# Reading the interface between a minibinder and an McjB-like domain

The target was a microcin J25-processing protein McjB C-terminal domain-containing protein from Actinomycetes, possibly represented by a single domain.

Target sequence: MKARATALVKPAGNTFSGLPAAFSVLVAKVLGRQSPHRIRRVLTAVSRGARPATLAEAEAAHRAVLGSSVMMAGDGCLPRSIAVALLCRLRGRWPTWHVGAQIHPFRAHSWVVAEGVAVGETGDMSRWKSLITVGSQGDPR

Starting binder sequence: MSEEEKLYLKSKKAYKRVAKFLENDGDPSSESDEEEDFIQDGALFLLQNLSDEEMEAFFKRVKKEDQ

Structure prediction before any mutation:
């Protein structure tokens, strides 16, 4: 009988972040259904007092959000990016939260940036114009 | 007018405003504060209401109606 290595898709990093990630995803899905103005106001208020997230912290939050059972296949980038920012906030940190667009072709997208890196995004982000930016304002540099 | 048609018309308006802003290289210097808020809220509105698949169907409809 041959031993077969089957790669499991889900990482084993959920132990202590599973409940906070699920909570962050739930809140993000509710918030993402609010008016655009309310979303901007709430995230600006929530980000106050947080220190900037490191890339490692934002990447860990991103993995935990993607691994959460509350995150459904049909959920888009908006609840995902909000959840990542909220999870970082639960740990006293904040990545820069973005909503932006590109043309040729037109796309709208939402993502987070930590240490100048768009977390979980591939390709050349220079095509994207950020239209909304909510950064960490609580620890001025 | 149906709720579905209202959503389409709002999405089309938001798309056109955001796309026009991007065609002008995203230069806010000539935009009023109210127009800037509309562009920001429009981008969020599109993300809230159109999945990636719905976005493709949306664009096909918009192009067809605008010639």
């Amino acid at each position: 009988m041959k031993a077969r290595a089957t790669a499991l898709v889900k990482p084993a990093g959920n132990t202590f972040s599973g409940l906070p990630a699920a909570f962050s995803v739930l809140v993000a899905k509710v918030l993402g259904r609010q008016s655009p103005h309310r979303i901007r106001r709430v995230l600006t208020a929530v980000s106050r007092g947080a220190r900037p997230a490191t890339l490692a912290e934002a990447e860990a939050a991103h993995r935990a959000v993607l691994g959460s059972s509350v995150m459904m296949a049909g959920d888009g980038c908006l609840p995902r990016s909000i959840a990542v920012a909220l999870l970082c906030r639960l740990r006293g940190r904040w990545p820069t939260w973005h909503v932006g667009a590109q043309i040729h072709p037109f796309r709208a997208h939402s993502w987070v940036v930590a240490e100048g890196v768009a977390v979980g995004e591939t390709g050349d982000m220079s095509r994207w114009k950020s239209l909304i930016t909510v950064g960490s304002q609580g620890d001025p540099r | 007018m149906s709720e579905e048609e209202k959503l389409y018309l709002k999405s089309k308006k938001a798309y056109k405003r955001v796309a026009k802003f991007l065609e002008n290289d995203g230069d806010p210097s000539s935009e009023s504060d109210e127009e800037e808020d509309f562009i920001q809220d429009g981008a969020l509105f599109l993300l809230q209401n159109l999945s990636d698949e719905e976005m493709e169907a949306f664009f096909k409809r918009v192009k067809k109606e605008d010639q």

The 67-residue binder had three helices. Its first and third met a target loop carrying Ile103, His104 and Phe106. Its second lay across a hydrophobic patch around target Leu78 and Val99, bordered by Pro36, Arg40 and the strand from Arg107 to Ser110.

All structures and effects on binding described here were computed, not measured. Each round edited the current lead, the best design up to that point, and was judged against it.

## The Phe106 loop and its adjoining strand

In round 1, the binder carrying Phe59Met was predicted to associate more favorably with the target than the starting design. Both side chains reached from the third helix to target Phe106, while binder Glu23 lost its contact with target Ile103. Flexible methionine may have settled against the ring more easily, though the contacts alone did not explain the gain. This variant became the current lead.

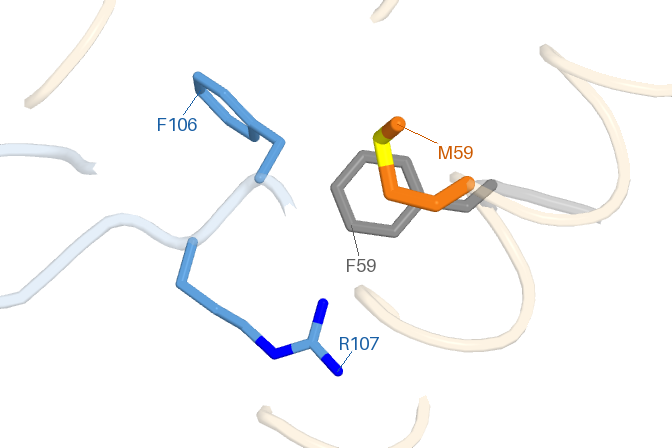
Phe59Met beside target Phe106 and Arg107, with the old side chain in gray, the new one in orange and target residues in blue. Throughout, dashed lines are the polar contacts of just the one model drawn; only those that persist from model to model count as bonds in the text.

Round 2 modified the binder through Ala19Ser/Leu47Pro, and its predicted affinity fell sharply. In the current lead, first-helix Ala19 grazed target Phe106, and second-helix Leu47 rested against target Leu78, Val99, Ala108, His109 and Ser110. The variant could not be placed on the target reliably. Proline lacks the backbone hydrogen bond donor a helix needs, making it the likelier culprit, but the edits were not separated. Both were dropped.

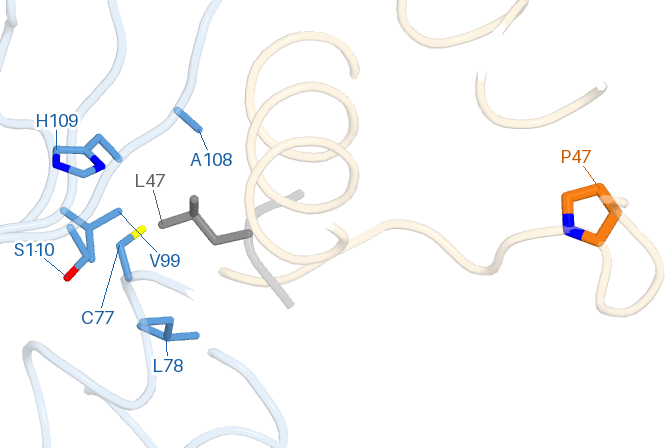
Leu47Pro, with the variant laid onto the earlier design's pose, near target Leu78, Val99, Ala108, His109 and Ser110.

With Met55Trp in round 3, affinity was expected to stay about the same. In the third helix, methionine had touched target Phe106, and the larger indole extended to Arg107 and Ala108 as well. Binder Glu23 regained target Ile103, and binder Asp52 formed a salt bridge with target Arg107. The broader contact brought no clear benefit, so Met55 stayed.

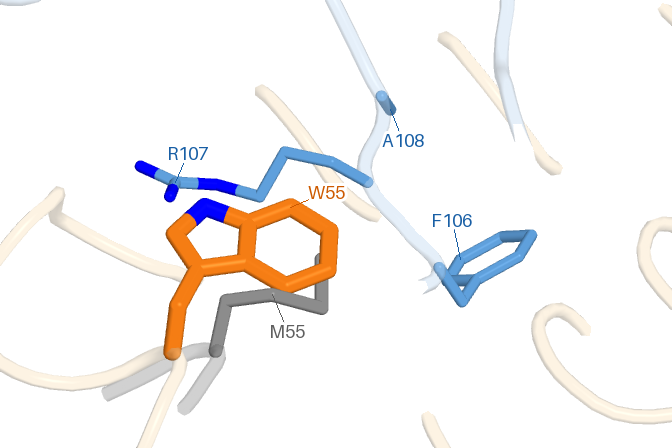
Met55Trp with target Phe106, Arg107 and Ala108.

## The hydrophobic patch and the surface around Ile103

For the binder carrying Leu44Phe in round 4, predicted association was less favorable than for the current lead. Leu44, in the second helix, nestled among target Pro36, Ile39, Arg40, Leu78, Val99 and Ile132. Phenylalanine reached target Trp97 but gave up Arg40, and its neighbors shifted: binder Leu46 gained target Ala108, while binder Leu47 lost target Ser110. The rigid ring may have suited the pocket's shape less well, and leucine was retained.

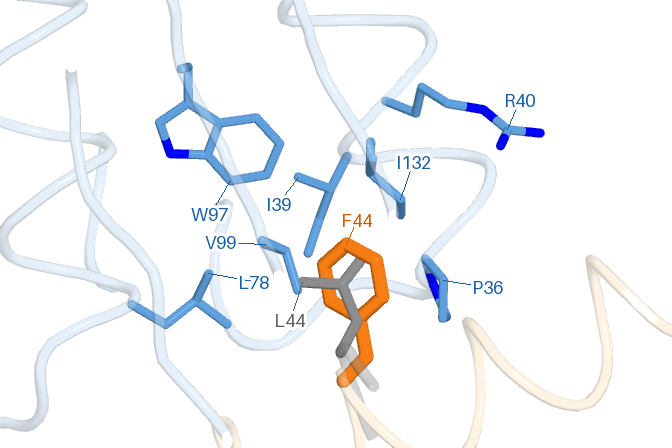
Leu44Phe among target Pro36, Ile39, Arg40, Leu78, Trp97, Val99 and Ile132.

Round 5 introduced Leu22Ile, and modelled affinity held steady. From the first helix, leucine had contacted target Ala101, Gln102, Ile103 and Lys129, and isoleucine kept all of these except Gln102. This surface apparently accepted different branching in a hydrophobic side chain of equal size. The current lead was unchanged.

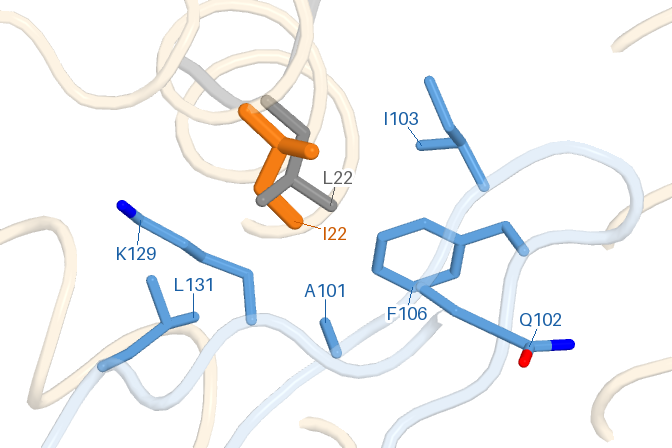
Leu22Ile near target Ala101, Gln102, Ile103 and Lys129.

With Leu47Ala in round 6, affinity was predicted to increase. Alanine stayed against target Ala108 and His109 but no longer reached Leu78, Val99 or Ser110. Meanwhile, binder Leu44, a helical turn away, picked up target Trp97. One possible reading is that replacing Leu47 let the second helix seat better in the hydrophobic patch. The edit joined Phe59Met in the current lead.

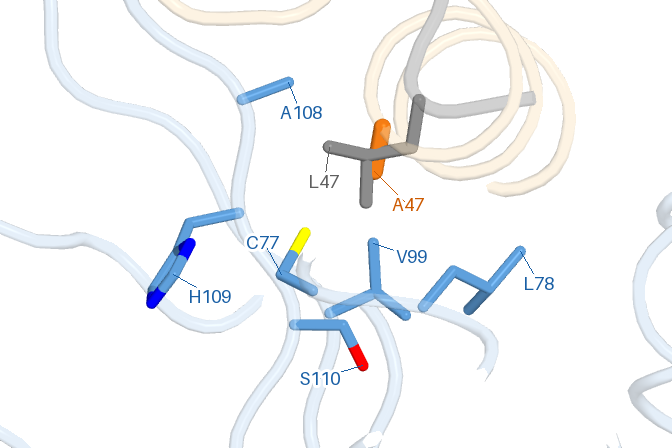
Leu47Ala with target Leu78, Val99, Ala108, His109 and Ser110.

In round 7, the binder carrying Leu22Lys was predicted to associate far less favorably than the current lead. Lysine held on to target Ile103 alone, losing Ala101, Gln102 and Lys129. The edit probably exchanged useful hydrophobic packing for a positive charge that sat poorly near target Lys129. Unlike isoleucine, lysine changed the chemistry of the position, and it was not kept.

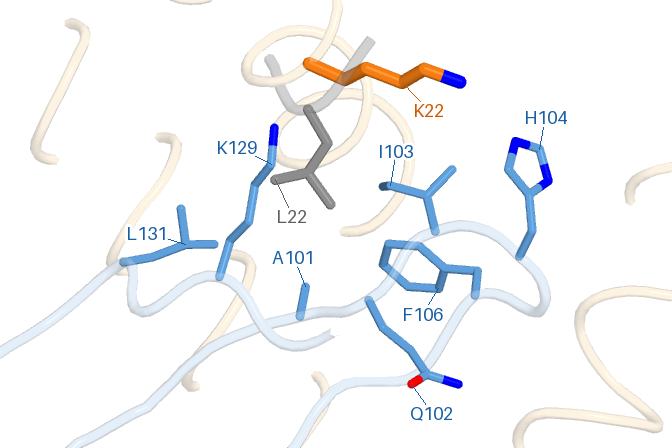
Leu22Lys near target Ala101, Gln102, Ile103 and Lys129.

## The rim at Gly32, Arg107 and Leu131

Round 8 altered the binder through Gln48Glu, and its computed affinity fell. In the second helix, glutamine had hydrogen bonded to the backbone of target Gly32 and Gln34 while touching Leu78. Glutamate kept only the Leu78 contact. Despite its similar shape, it cannot donate hydrogen bonds to backbone carbonyls, a plausible cause of the decline. Binder Asp37 also lost its salt bridge to target Arg40, and binder Leu44 lost target Trp97. Gln48 remained.

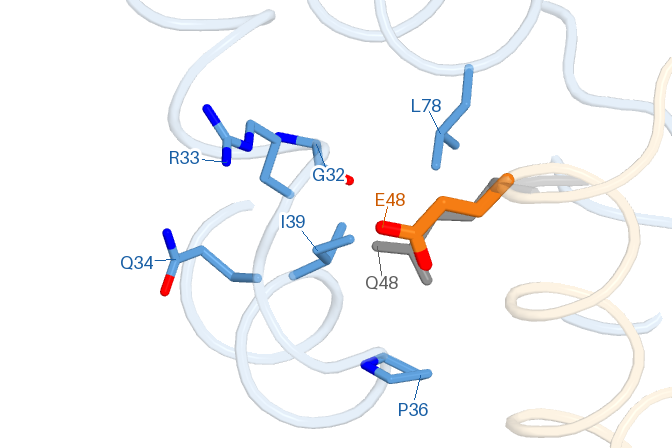
Gln48Glu beside target Gly32, Arg33, Gln34 and Leu78.

With Asp52Tyr in round 9, affinity was expected to change little. The third-helix aspartate had formed a salt bridge with target Arg107, whereas tyrosine leaned against that arginine. Either the two interactions were of similar worth or neither contributed much. The edit was not carried forward.

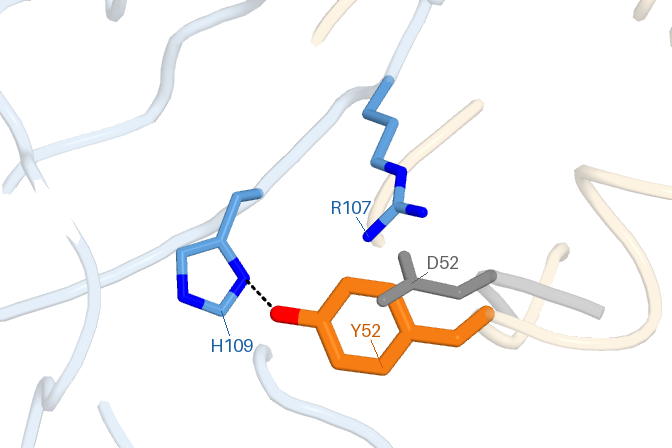
Asp52Tyr with target Arg107 and His109.

For the binder carrying Phe21Met in round 10, predicted association was on par with the current lead. The first-helix phenylalanine had lain against target Leu131, which methionine only brushed. Close aromatic packing therefore seemed dispensable here, although with nothing gained, Phe21 was left in place.

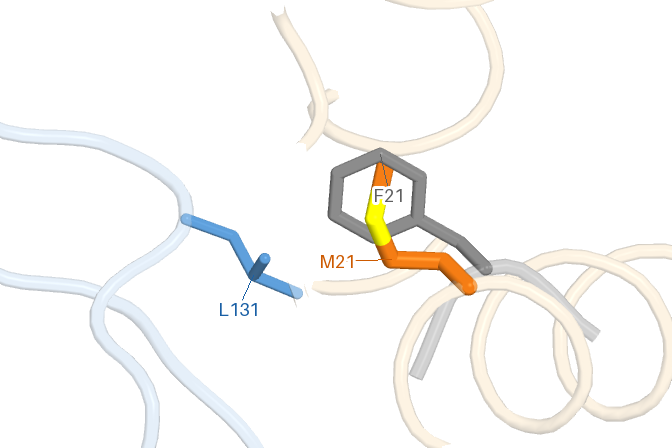
Phe21Met next to target Leu131.

Round 11 introduced Asp52Glu, and modelled affinity held level. The longer side chain preserved the negative charge, but the salt bridge to target Arg107 gave way to a glancing contact. Together with the tyrosine variant, this suggested that the bridge added little, as is common where water competes for charged groups. The current lead kept Asp52.

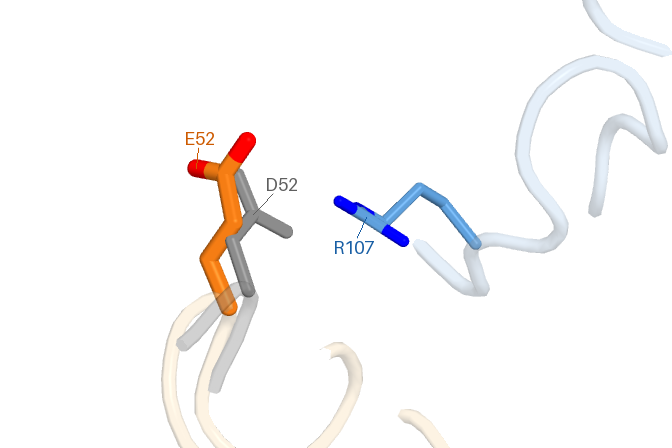
Asp52Glu next to target Arg107.

## The surface from Phe106 to Val99

With Val18Trp/Leu46Pro in round 12, affinity was predicted to drop steeply. Val18 in the first helix and Leu46 in the second had both pressed against target Phe106. The variant adopted a different pose, with tryptophan spread over target Val99, Gly100, Ala101, Phe106, Ala108 and Leu131, and proline making no lasting contact. The bulky indole may have displaced the binder, proline may have distorted its helix, or both. Neither edit was retained.

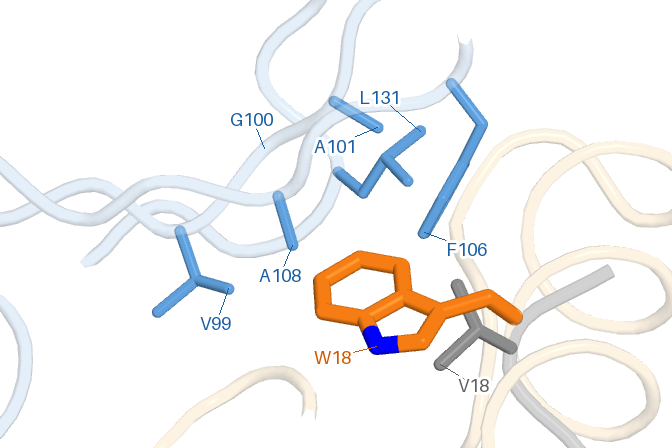
Val18Trp, with the old binder laid onto the new pose, among target Val99, Gly100, Ala101, Phe106, Ala108 and Leu131.

In round 13, the binder carrying Leu44Val had a far less favorable predicted association than the current lead. Valine still touched target Pro36 and Val99 but fell short of target Ile39, Arg40, Leu78, Trp97 and Ile132. It probably left much of the pocket empty, and it is also less suited to helices. Since phenylalanine had fared worse too, size and shape appeared to matter alongside hydrophobicity. Leu44 stayed.

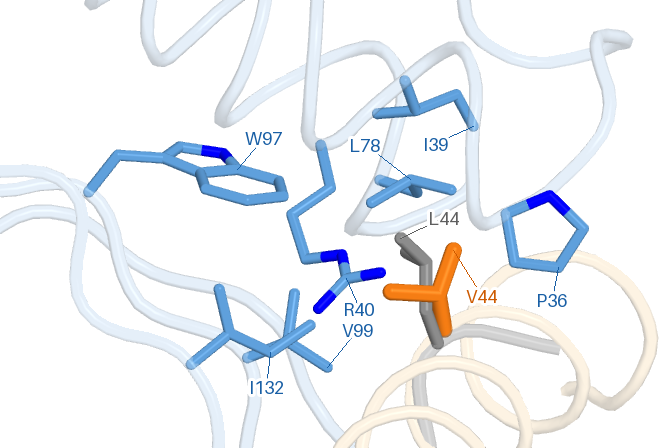
Leu44Val among target Pro36, Ile39, Arg40, Leu78, Trp97, Val99 and Ile132.

## The polar groups at Arg141, Ser110 and Arg40

Round 14 modified the second helix through Glu36Trp/Ala47Asp, and predicted affinity rose. Binder Glu36 had lacked a consistent partner on the target, whereas tryptophan lay against target Leu131 and Arg141. An indole can suit both an aliphatic side chain and arginine's flat, charged group.

Aspartate preserved alanine's contacts with target Ala108 and His109 and added a hydrogen bond to Ser110. Elsewhere, binder Glu23 gained a hydrogen bond to target His104, and binder Gln40 settled against target Arg40. Neither edit was tested alone, so the credit belonged to the pair, and both entered the current lead.

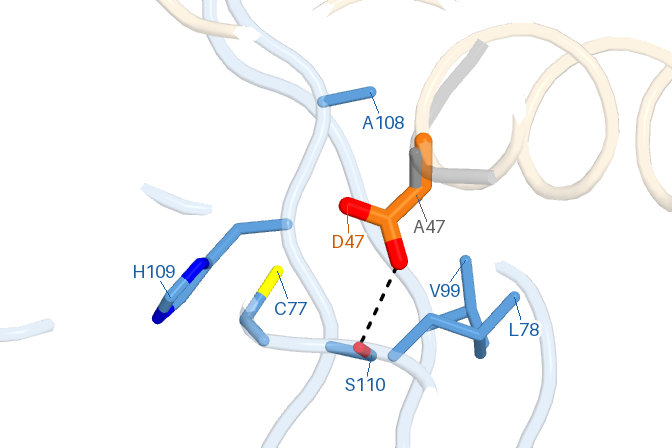
Ala47Asp with target Leu78, Val99, Ala108, His109 and Ser110.

With Asp47Lys in round 15, affinity was expected to stay put. Lysine lost the hydrogen bond to target Ser110, kept Ala108 and His109, and reached Cys77. Tolerance of a charge reversal suggested that neither the negative charge nor that hydrogen bond was essential, and that binder position 47 had room for a long, flexible side chain. Asp47 was retained.

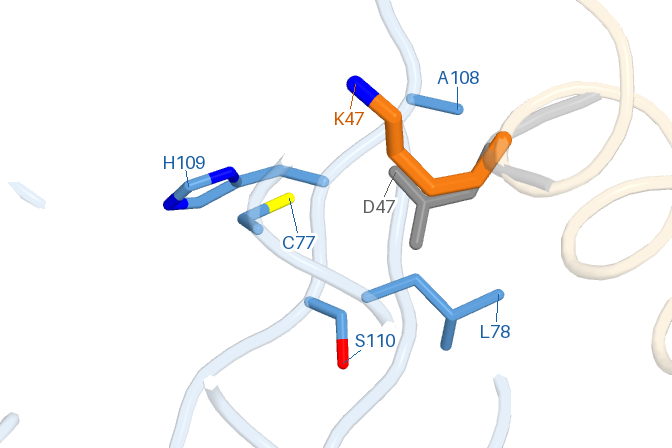
Asp47Lys with target Cys77, Leu78, Ala108, His109 and Ser110.

For the binder carrying Asp41Glu in round 16, computed association roughly matched the current lead. From the second helix, both acids touched target Pro36 and His37 and formed a salt bridge with Arg40. Glutamate added a hydrogen bond to the backbone of target His37, without evident benefit. Either length seemed able to pair with the arginine, and Asp41 stayed.

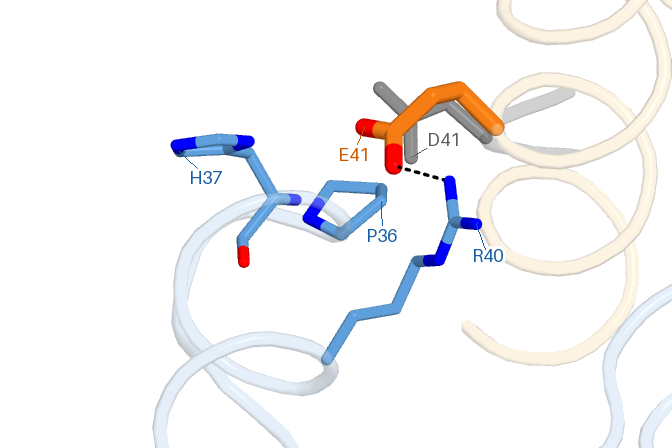
Asp41Glu beside target Pro36, His37 and Arg40.

## The loop residues Ile103 and Arg141

Round 17 introduced Ala19Phe/Asp52Glu, and predicted affinity held steady. Phenylalanine kept alanine's contact with target Phe106 and added Ile103, but binder Glu23 lost both its contact with target Ile103 and its hydrogen bond to His104. At binder position 52, either acid only skimmed target Arg107. Because Asp52Glu alone had been neutral in an earlier lead, the gains and losses along the loop may have cancelled. The pair was set aside.

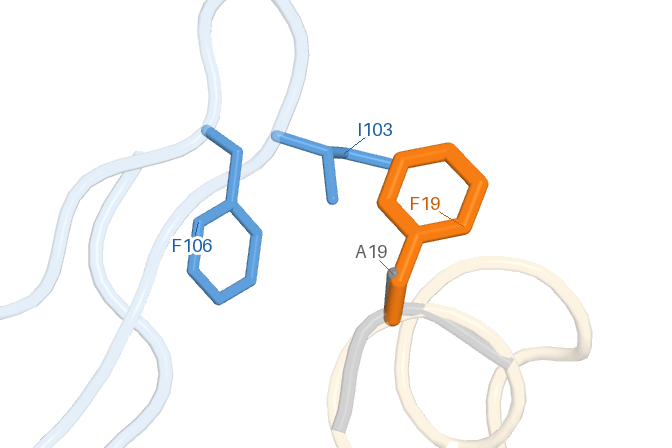
Ala19Phe beside target Ile103 and Phe106.

With Asp33Gln in round 18, affinity was expected to remain much the same. Aspartate, near the start of the second helix, had formed a salt bridge with target Arg141, while neutral glutamine found no stable partner. That arginine ends the target sequence and may be mobile, which could explain why the bridge seemed to matter little. The edit was not adopted.

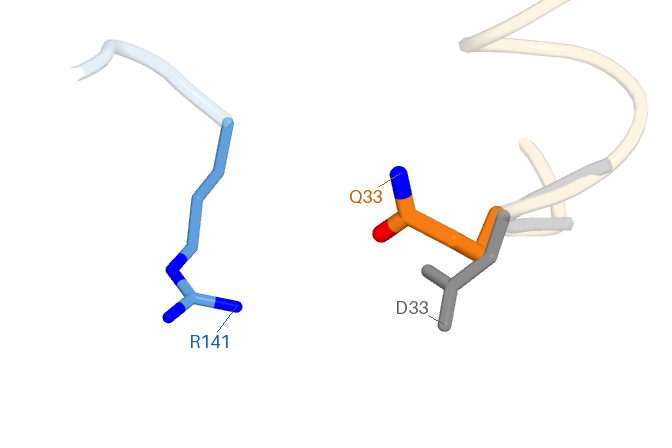
Asp33Gln next to target Arg141.

## The interface as a whole

The best design overall came from round 14 and differed from the start by Glu36Trp/Leu47Asp/Phe59Met. It was predicted to bind far better than the starting design, and its interface was modelled with confidence.

Final binder sequence: MSEEEKLYLKSKKAYKRVAKFLENDGDPSSESDEEWDFIQDGALFLDQNLSDEEMEAFMKRVKKEDQ

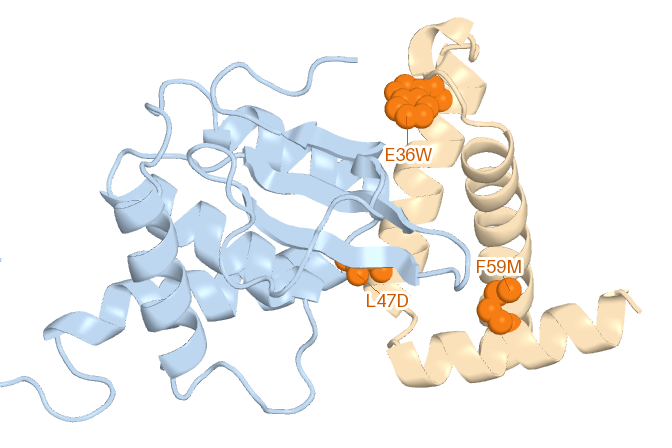
The whole final complex, with the target in pale blue, the binder in pale orange and side chains that differ from the start as orange spheres.

The predictions favored an interface carried by binder positions 44, 22 and 48. At 44, leucine suited the pocket around target Leu78 and Val99 better than phenylalanine and far better than valine. At 22, leucine or isoleucine suited the surface by target Ala101 and Ile103. At 48, glutamine was preferred, probably as a hydrogen bond donor to the target backbone.

Around those anchors, the favored design surrounded target Phe106 with hydrophobic side chains and faced target Arg40 with acids. Methionine was preferred to phenylalanine at binder position 59, and Trp36 with Asp47 was favored as a pair. Position 47 did better with alanine than leucine and accepted either charge, while the salt bridges from binder positions 33 and 52 appeared optional.

The predictions argued against lysine at binder position 22, glutamate at 48 and resizing Leu44. They also cautioned against proline within the second helix and tryptophan at 18, although those were seen only in paired edits.